# Reshaping a minibinder against Hfq

The starting design is an 88-residue minibinder modeled against Hfq, an RNA chaperone from Paraburkholderia. All structures and binding effects described here are computed, and none has been tested at the bench.

Target sequence: MTALPDVQDDFLRILIKNKTAVNVFLVSGIRLSGQLAAFDQFAVLLGSDSGSQLVFKHAISTVLPVNGRAQASEPTEVPVSGGKPNHVRGRVR

Starting binder: SVIEFSGPNVRLTIIIDEENNVVVPILTIGPKGNEETRRELEELMRNMDSIREKVIEIVRERGMKKVTDERISAMFKRLIELLKALLN

Co-folded model of the target and the binder:
Amino acid sequence: MTALPDVQDDFLRILIKNKTAVNVFLVSGIRLSGQLAAFDQFAVLLGSDSGSQLVFKHAISTVLPVNGRAQASEPTEVPVSGGKPNHVRGRVR
Amino acid sequence: SVIEFSGPNVRLTIIIDEENNVVVPILTIGPKGNEETRRELEELMRNMDSIREKVIEIVRERGMKKVTDERISAMFKRLIELLKALLN
Repeated sequence: MTALPDVQDDFLRILIKNKTAVNVFLVSGIRLSGQLAAFDQFAVLLGSDSGSQLVFKHAISTVLPVNGRAQASEPTEVPVSGGKPNHVRGRVR
Repeated sequence: SVIEFSGPNVRLTIIIDEENNVVVPILTIGPKGNEETRRELEELMRNMDSIREKVIEIVRERGMKKVTDERISAMFKRLIELLKALLN
């Protein structure tokens, strides 16, 4: 039996366990990017090189993993509109 | 409208979005987990009642009736609990 809040939390746990980079889209249209570090009943913590951001779940519209995130360039400032192709770019693995 | 409480290492930005009838708090903490960061978090926590009252005032001034005082207060209560977790 799927409990809606529990399914969402299980998804977040997987993203944290796998250290998955995500885009978090807020209901206001704001997009935040980072790696999920933690969450609790009310909020999500995103980590990045520039620090951490805490965002309430009620303000979140969607959390999407960044699949194939091979490019190292991310907009840590103002996002720049433009199509960037994904690369098979090696991080040391 | 935007309310901001900030220091060198901690920033609370509260976006009051009239078009979507939503109040969005974003807490930003710099990469250093030092004593100055801890002190700024504690100062933020001491100012939460004042910030909450300012948010309520703006929401009322903008006529955002769907965003009730009770919902704003509940949001701030949760924010305080999250700050306490960060301080532990």

The binder lays its third strand alongside a strand of Hfq, with backbone hydrogen bonds from binder L27 to target L54 and from binder I29 to target S52. Its second helix brings M75, R78, L79 and L82 around target F56. Each mutant is compared with the template, meaning the best design so far.

## The paired strand and its surroundings

Grafting N20M, P31Y and L82V onto the template loosens its predicted grip. Binder N20 grazes target V27 and S28, P31 rests on target S50 and G51, and L82 meets target A43, L54 and F56. The mutant cannot be placed reliably, so a crowded loop or an underfilled helix contact is only a guess.

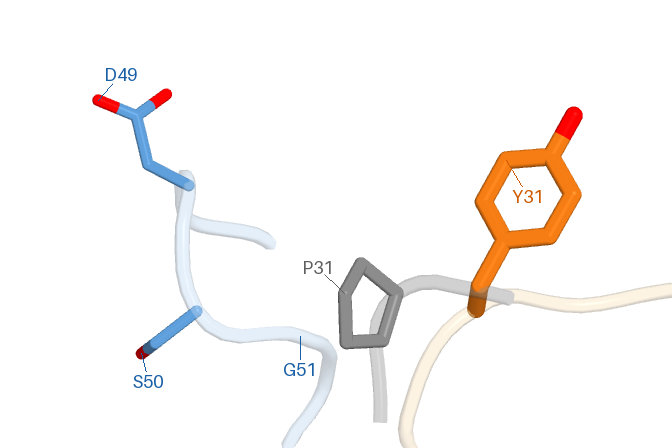
P31Y near target D49, S50 and G51, overlaid on the template's pose, with the old side chain gray, the new one orange and target residues blue. Only one of the repeated predictions is pictured each time, with dashes for its possible hydrogen bonds; only those that persist from model to model count as bonds in the text.

The model suggests that V24I raises affinity. Binder position 24 touches target A59 both before and after, and the extra carbon plausibly fills that space better while keeping the branched shape that suits a strand. V24I joins the template.

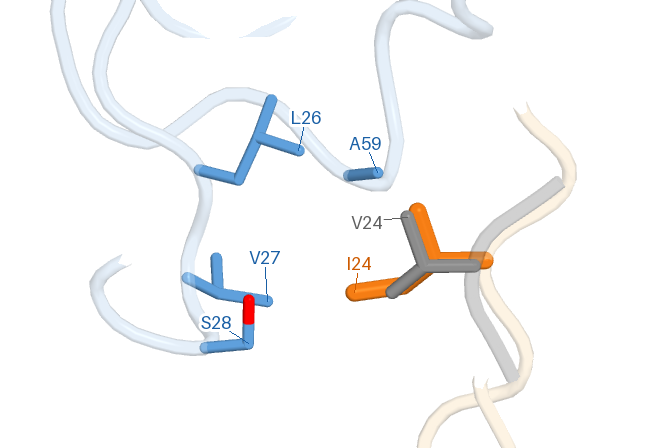
V24I beside target L26, V27, S28 and A59.

With D17T, L27E and I29M, predicted binding is greatly diminished, and no dependable pose emerges. In the template, binder D17 only brushes target S28, whereas L27 and I29 make the strand pairing. Putting a charge where leucine lies against target L54 is a likely cause, though it is not tested alone.

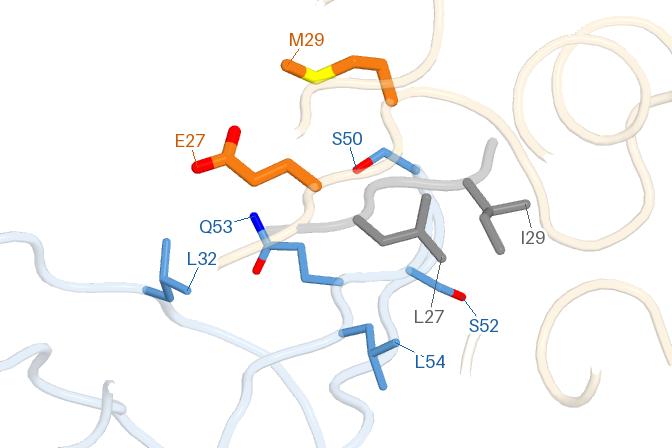
L27E and I29M near target S52, Q53 and L54.

If we introduce I15L, I26L, R78V and L79M, we can expect looser binding. Binder positions 78 and 79 still reach target F56, and position 26 still makes only glancing contacts. However, position 15 mostly withdraws from target I30, binder T28 leaves target Q53, and binder L82 leaves F56. Modest changes of shape seem to add up to a poorer fit.

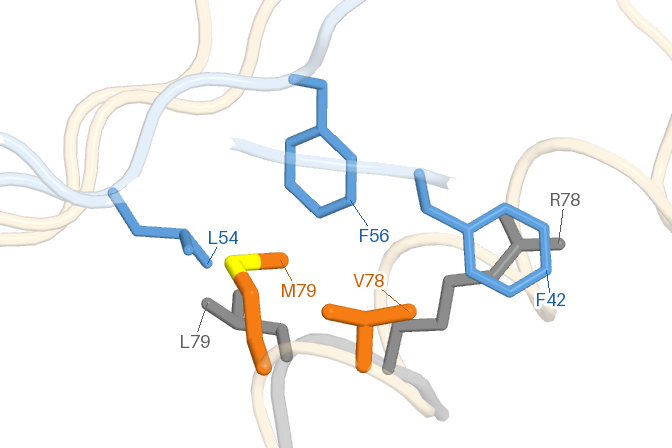
R78V and L79M near target F42, L54 and F56, with the template overlaid on the mutant's pose.

T28R leaves predicted binding about as it is. The arginine keeps threonine's contact with target Q53 and adds a hydrogen bond to it. The bond may merely repay the cost of ordering a long side chain and displacing water, and the template keeps T28.

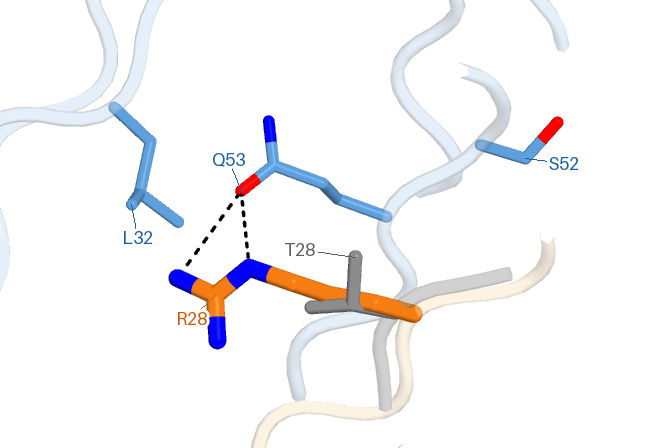
T28R beside target L32, S52 and Q53.

For P25Q, the predicted outcome is a loss of affinity. Glutamine still touches target F56, but binder I15 loses target I30 and binder M75 loses F56. Proline's rigid, nonpolar ring may hold the strand in a shape that supports those other contacts.

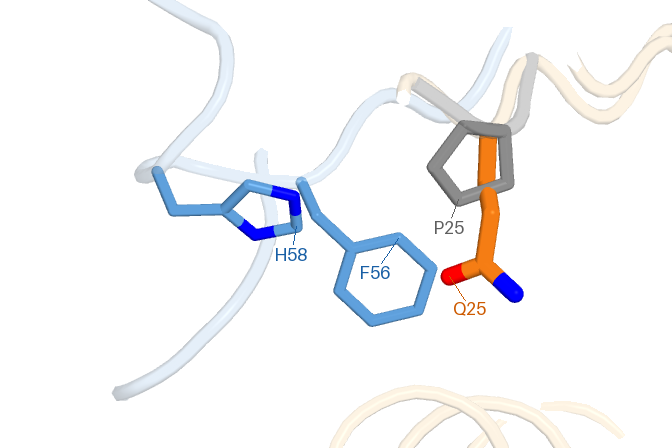
P25Q beside target F56 and H58.

Grafting I24F onto the template leaves its modeled grip essentially unchanged. The ring extends beyond target A59 to L26, S28 and H58, and binder I26 settles against target L26, but binder L79 loses target F56. The site appears to accept a larger hydrophobic group at a cost elsewhere, so I24 stays.

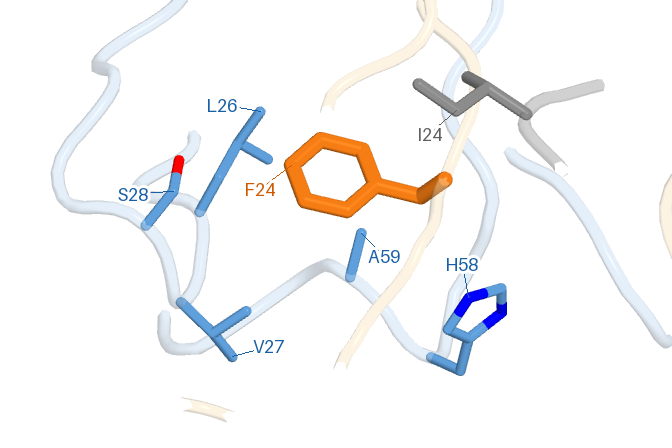
I24F among target L26, S28, H58 and A59.

The model suggests that I24P, T28P, P31D and L79I leave affinity far lower, with no trustworthy placement of the binder. The original residues meet target A59, Q53, S50 with G51, and F56, respectively. Proline lacks a backbone NH and restricts backbone angles, so the new prolines could disrupt the strand, although the other mutations may contribute.

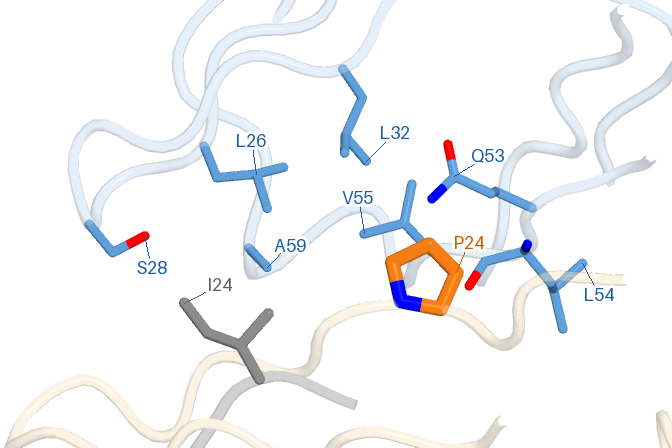
I24P, overlaid on the template's pose, near target L26, S28, V55 and A59.

## The helices and the surface around target F56

In the presence of I29V, L82Y and L86F, predicted binding is greatly enhanced. Binder V29 preserves the backbone bond to target S52. Y82 keeps leucine's contacts with target L54 and F56, reaches A43 and D40, and hydrogen-bonds to D40. F86 touches target S52, where leucine had no steady partner. Elsewhere, binder T28 gains a hydrogen bond to target Q53 and binder I26 meets target L26, while binder V22 leaves target V27.

Tyrosine suits a nonpolar patch with an acidic rim, since its ring can cover the patch while its hydroxyl meets the acid. Its share of the gain is not isolated, however, and all three mutations enter the template.

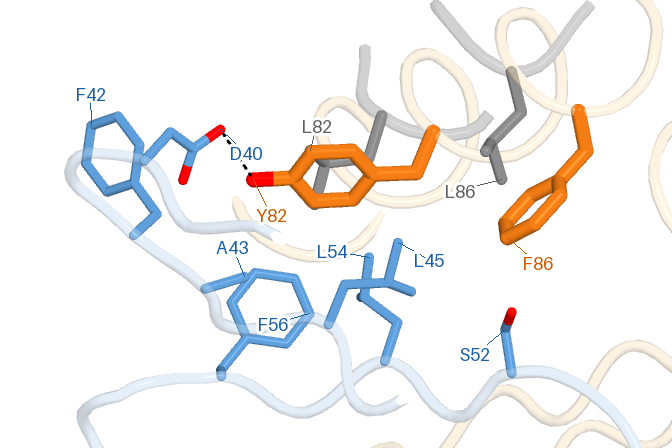
L82Y and L86F near target D40, A43, S52, L54 and F56.

If we introduce K32R, N34D, E35A and R62L, we can expect binding to hold steady. These binder loop and first-helix positions have no lasting target contact before or after, which probably explains the indifference. None is carried forward.

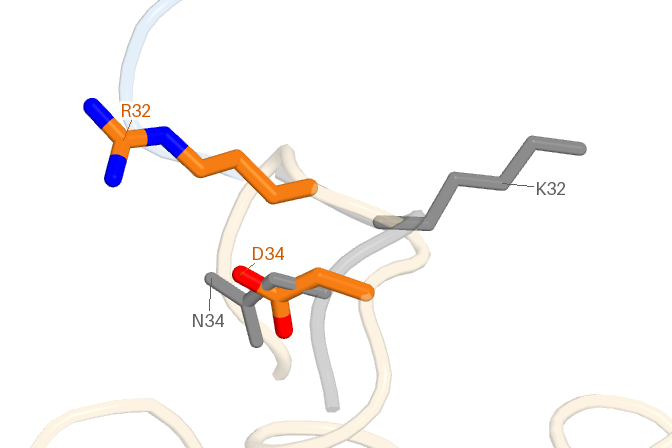
K32R and N34D, with no target residue close enough to draw.

D17E, V23L, M75F and L79W are predicted to weaken binding sharply. Binder E17 leans on target S28, and W79 adds target L54 to its F56 contact, but F75 loses F56. Position 23 loses its backbone hydrogen bond to target H58, binder N20 loses its bond to the backbone of target V27, and binder I15 leaves target I30. The bulky rings on neighboring helix turns may be pushing the interface out of alignment.

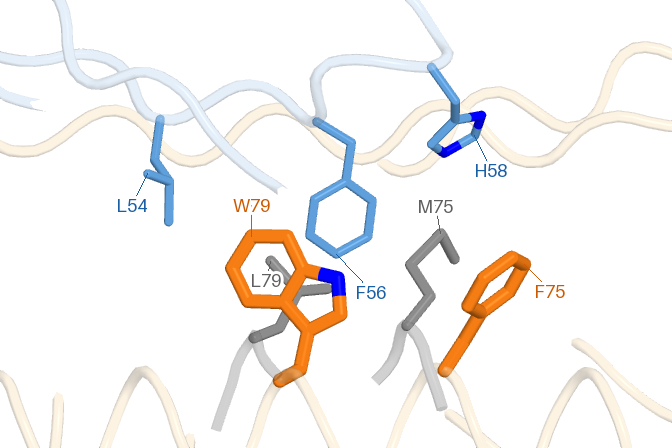
L79W and M75F near target L54, F56 and H58.

## Where strand and helix meet target H58 and A59

For I24R, the predicted outcome is a large loss of affinity, and the pose becomes uncertain. Isoleucine had rested against target A59. Since valine, isoleucine and phenylalanine are all accommodated here, the likely problem is a long, charged side chain in a nonpolar site.

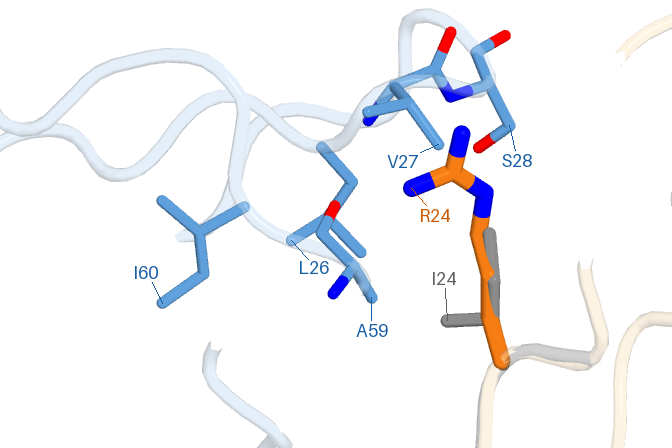
I24R, overlaid on the template's pose, near target L26, S28, A59 and I60.

Grafting M75Q onto the template leaves its predicted grip about the same. Methionine lies against target F56, whereas glutamine touches and hydrogen-bonds to target H58. Binder V23 meanwhile loses its own bond to H58. This looks like an even exchange, and M75 stays.

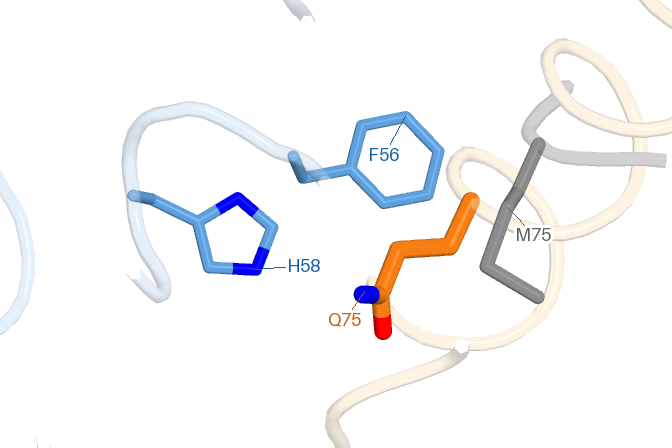
M75Q beside target F56 and H58.

The model suggests that V23N, P25I, I26L and M75W leave affinity much lower. In the template, binder V23 bonds to target H58, I26 meets target L26, and P25 and M75 meet target F56. The mutant has no reliable pose. Losing the proline and adding bulk at position 75 are both plausible causes.

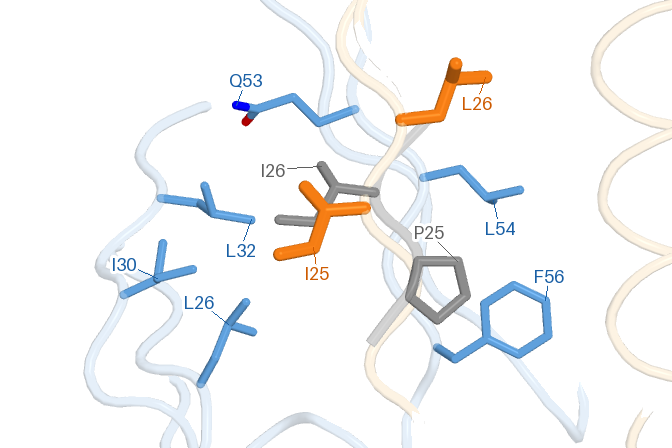
P25I and I26L near target L26, I30, L54 and F56.

In the presence of E35A, modeled binding appears unaffected. Neither side chain steadily touches Hfq, consistent with the earlier mutant containing this mutation. The template keeps E35.

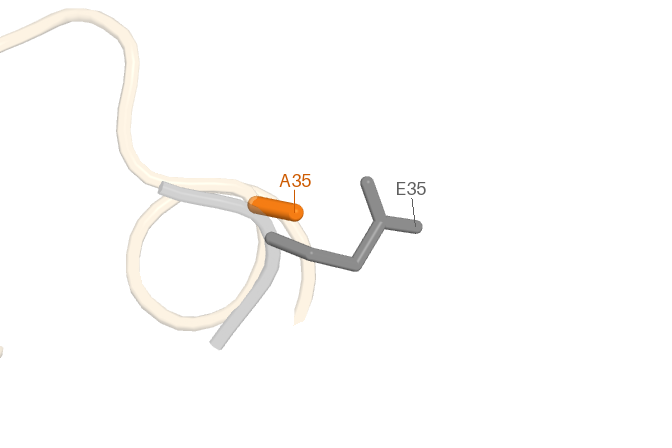
E35A, with no target residue within drawing range.

If we introduce V23L, T28S, I72T and M75L, we can expect tighter binding. Binder L23 retains the backbone bond to target H58, so leucine here need not break it. Binder S28 keeps the hydrogen bond to target Q53 with less side-chain contact, L75 still meets target F56, and position 72 remains off the interface. Binder N20 gains contact with target V27. These small shifts do not clearly explain the gain or single out a mutation, and all four enter the template.

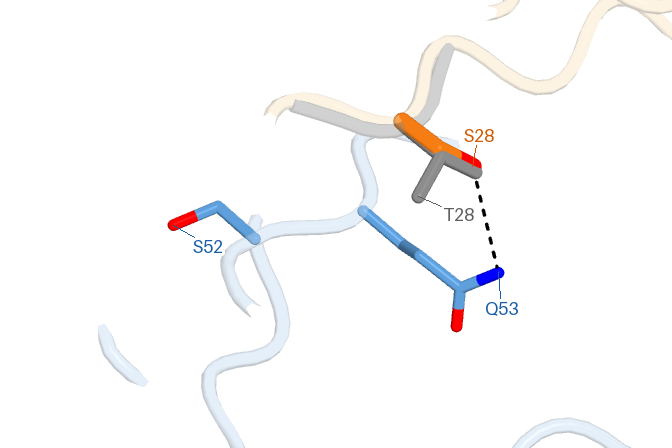
T28S beside target S52 and Q53.

P25M, L27N and L75W are predicted to weaken binding severely, leaving no convincing pose. Binder P25 and L75 had both met target F56, and L27 had paired with target L54. Asparagine is a poorer strand former than leucine, and tryptophan may crowd F56, but these effects cannot be separated.

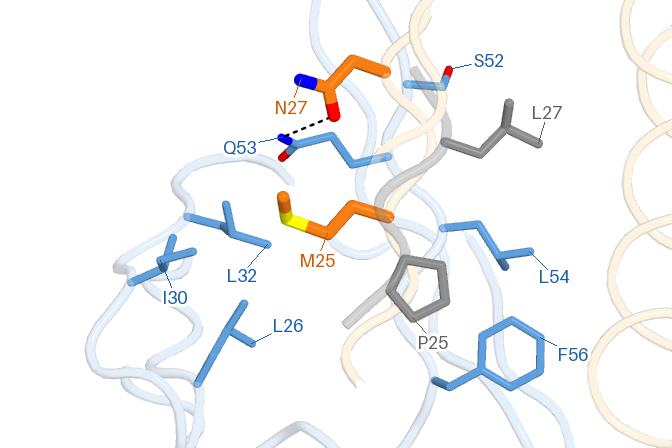
P25M and L27N near target Q53, L54 and F56.

For I15E, I24M and L27K, the predicted outcome is a steep loss of affinity, again without a secure placement. In the template, binder I15 meets target I30, I24 meets target S28 and A59, and L27 pairs with target L54. Charges at the formerly hydrophobic positions 15 and 27 could upset either the interface or the binder's own fold.

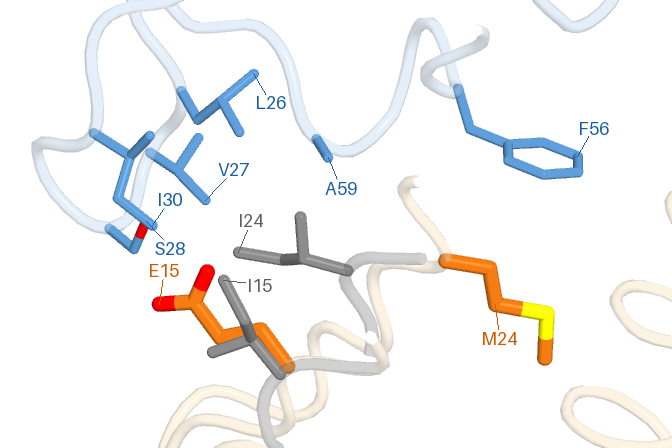
I24M and I15E, overlaid on the template's pose, near target L26, S28, I30 and A59.

## The interface as a whole

The best design carries V23L, V24I, T28S, I29V, I72T, M75L, L82Y and L86F. It has a confidently modeled interface and is predicted to bind far better than the starting design.

Final binder: SVIEFSGPNVRLTIIIDEENNVLIPILSVGPKGNEETRRELEELMRNMDSIREKVIEIVRERGMKKVTDERTSALFKRLIEYLKAFLN

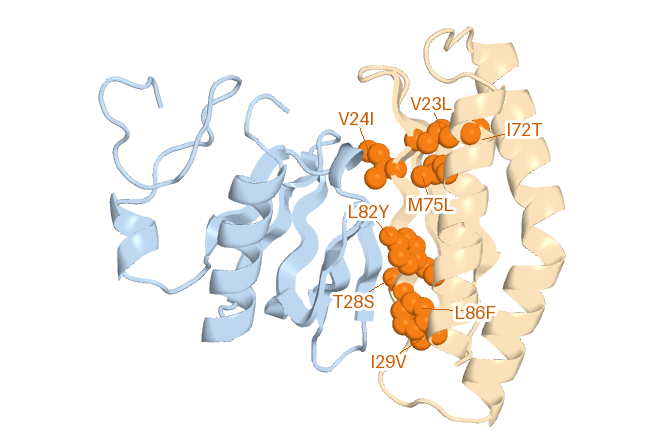
The final complex, with Hfq pale blue, the binder pale orange and side chains that differ from the start as orange spheres.

The predictions favor an intact binder strand, with positions 27 and 29 paired to target L54 and S52, and the backbone at 23 bonded to target H58. Along it, they favor a hydrophobic residue at 24, with isoleucine preferred to valine, and proline over glutamine at 25. A small hydroxyl side chain at 28 is enough to engage target Q53. On the flanks, the best design retains I15 against target I30, N20 against target V27, and P31 against target S50 and G51.

Around target F56, the favored binder helix offers leucines at 75 and 79, arginine at 78, and tyrosine at 82 reaching target D40. Phenylalanine at 86 accompanies the largest gain, although its contact is not evident in the final model.

The clearest thing to avoid is arginine at binder position 24. Charged or polar residues at 27, new prolines in the strand and aromatic rings at 75 also look risky, though they appear only in combined mutants. Extra hydrogen bonds or wider contact do not by themselves raise predicted affinity, and the mutations tried solely away from the interface leave it about where it is.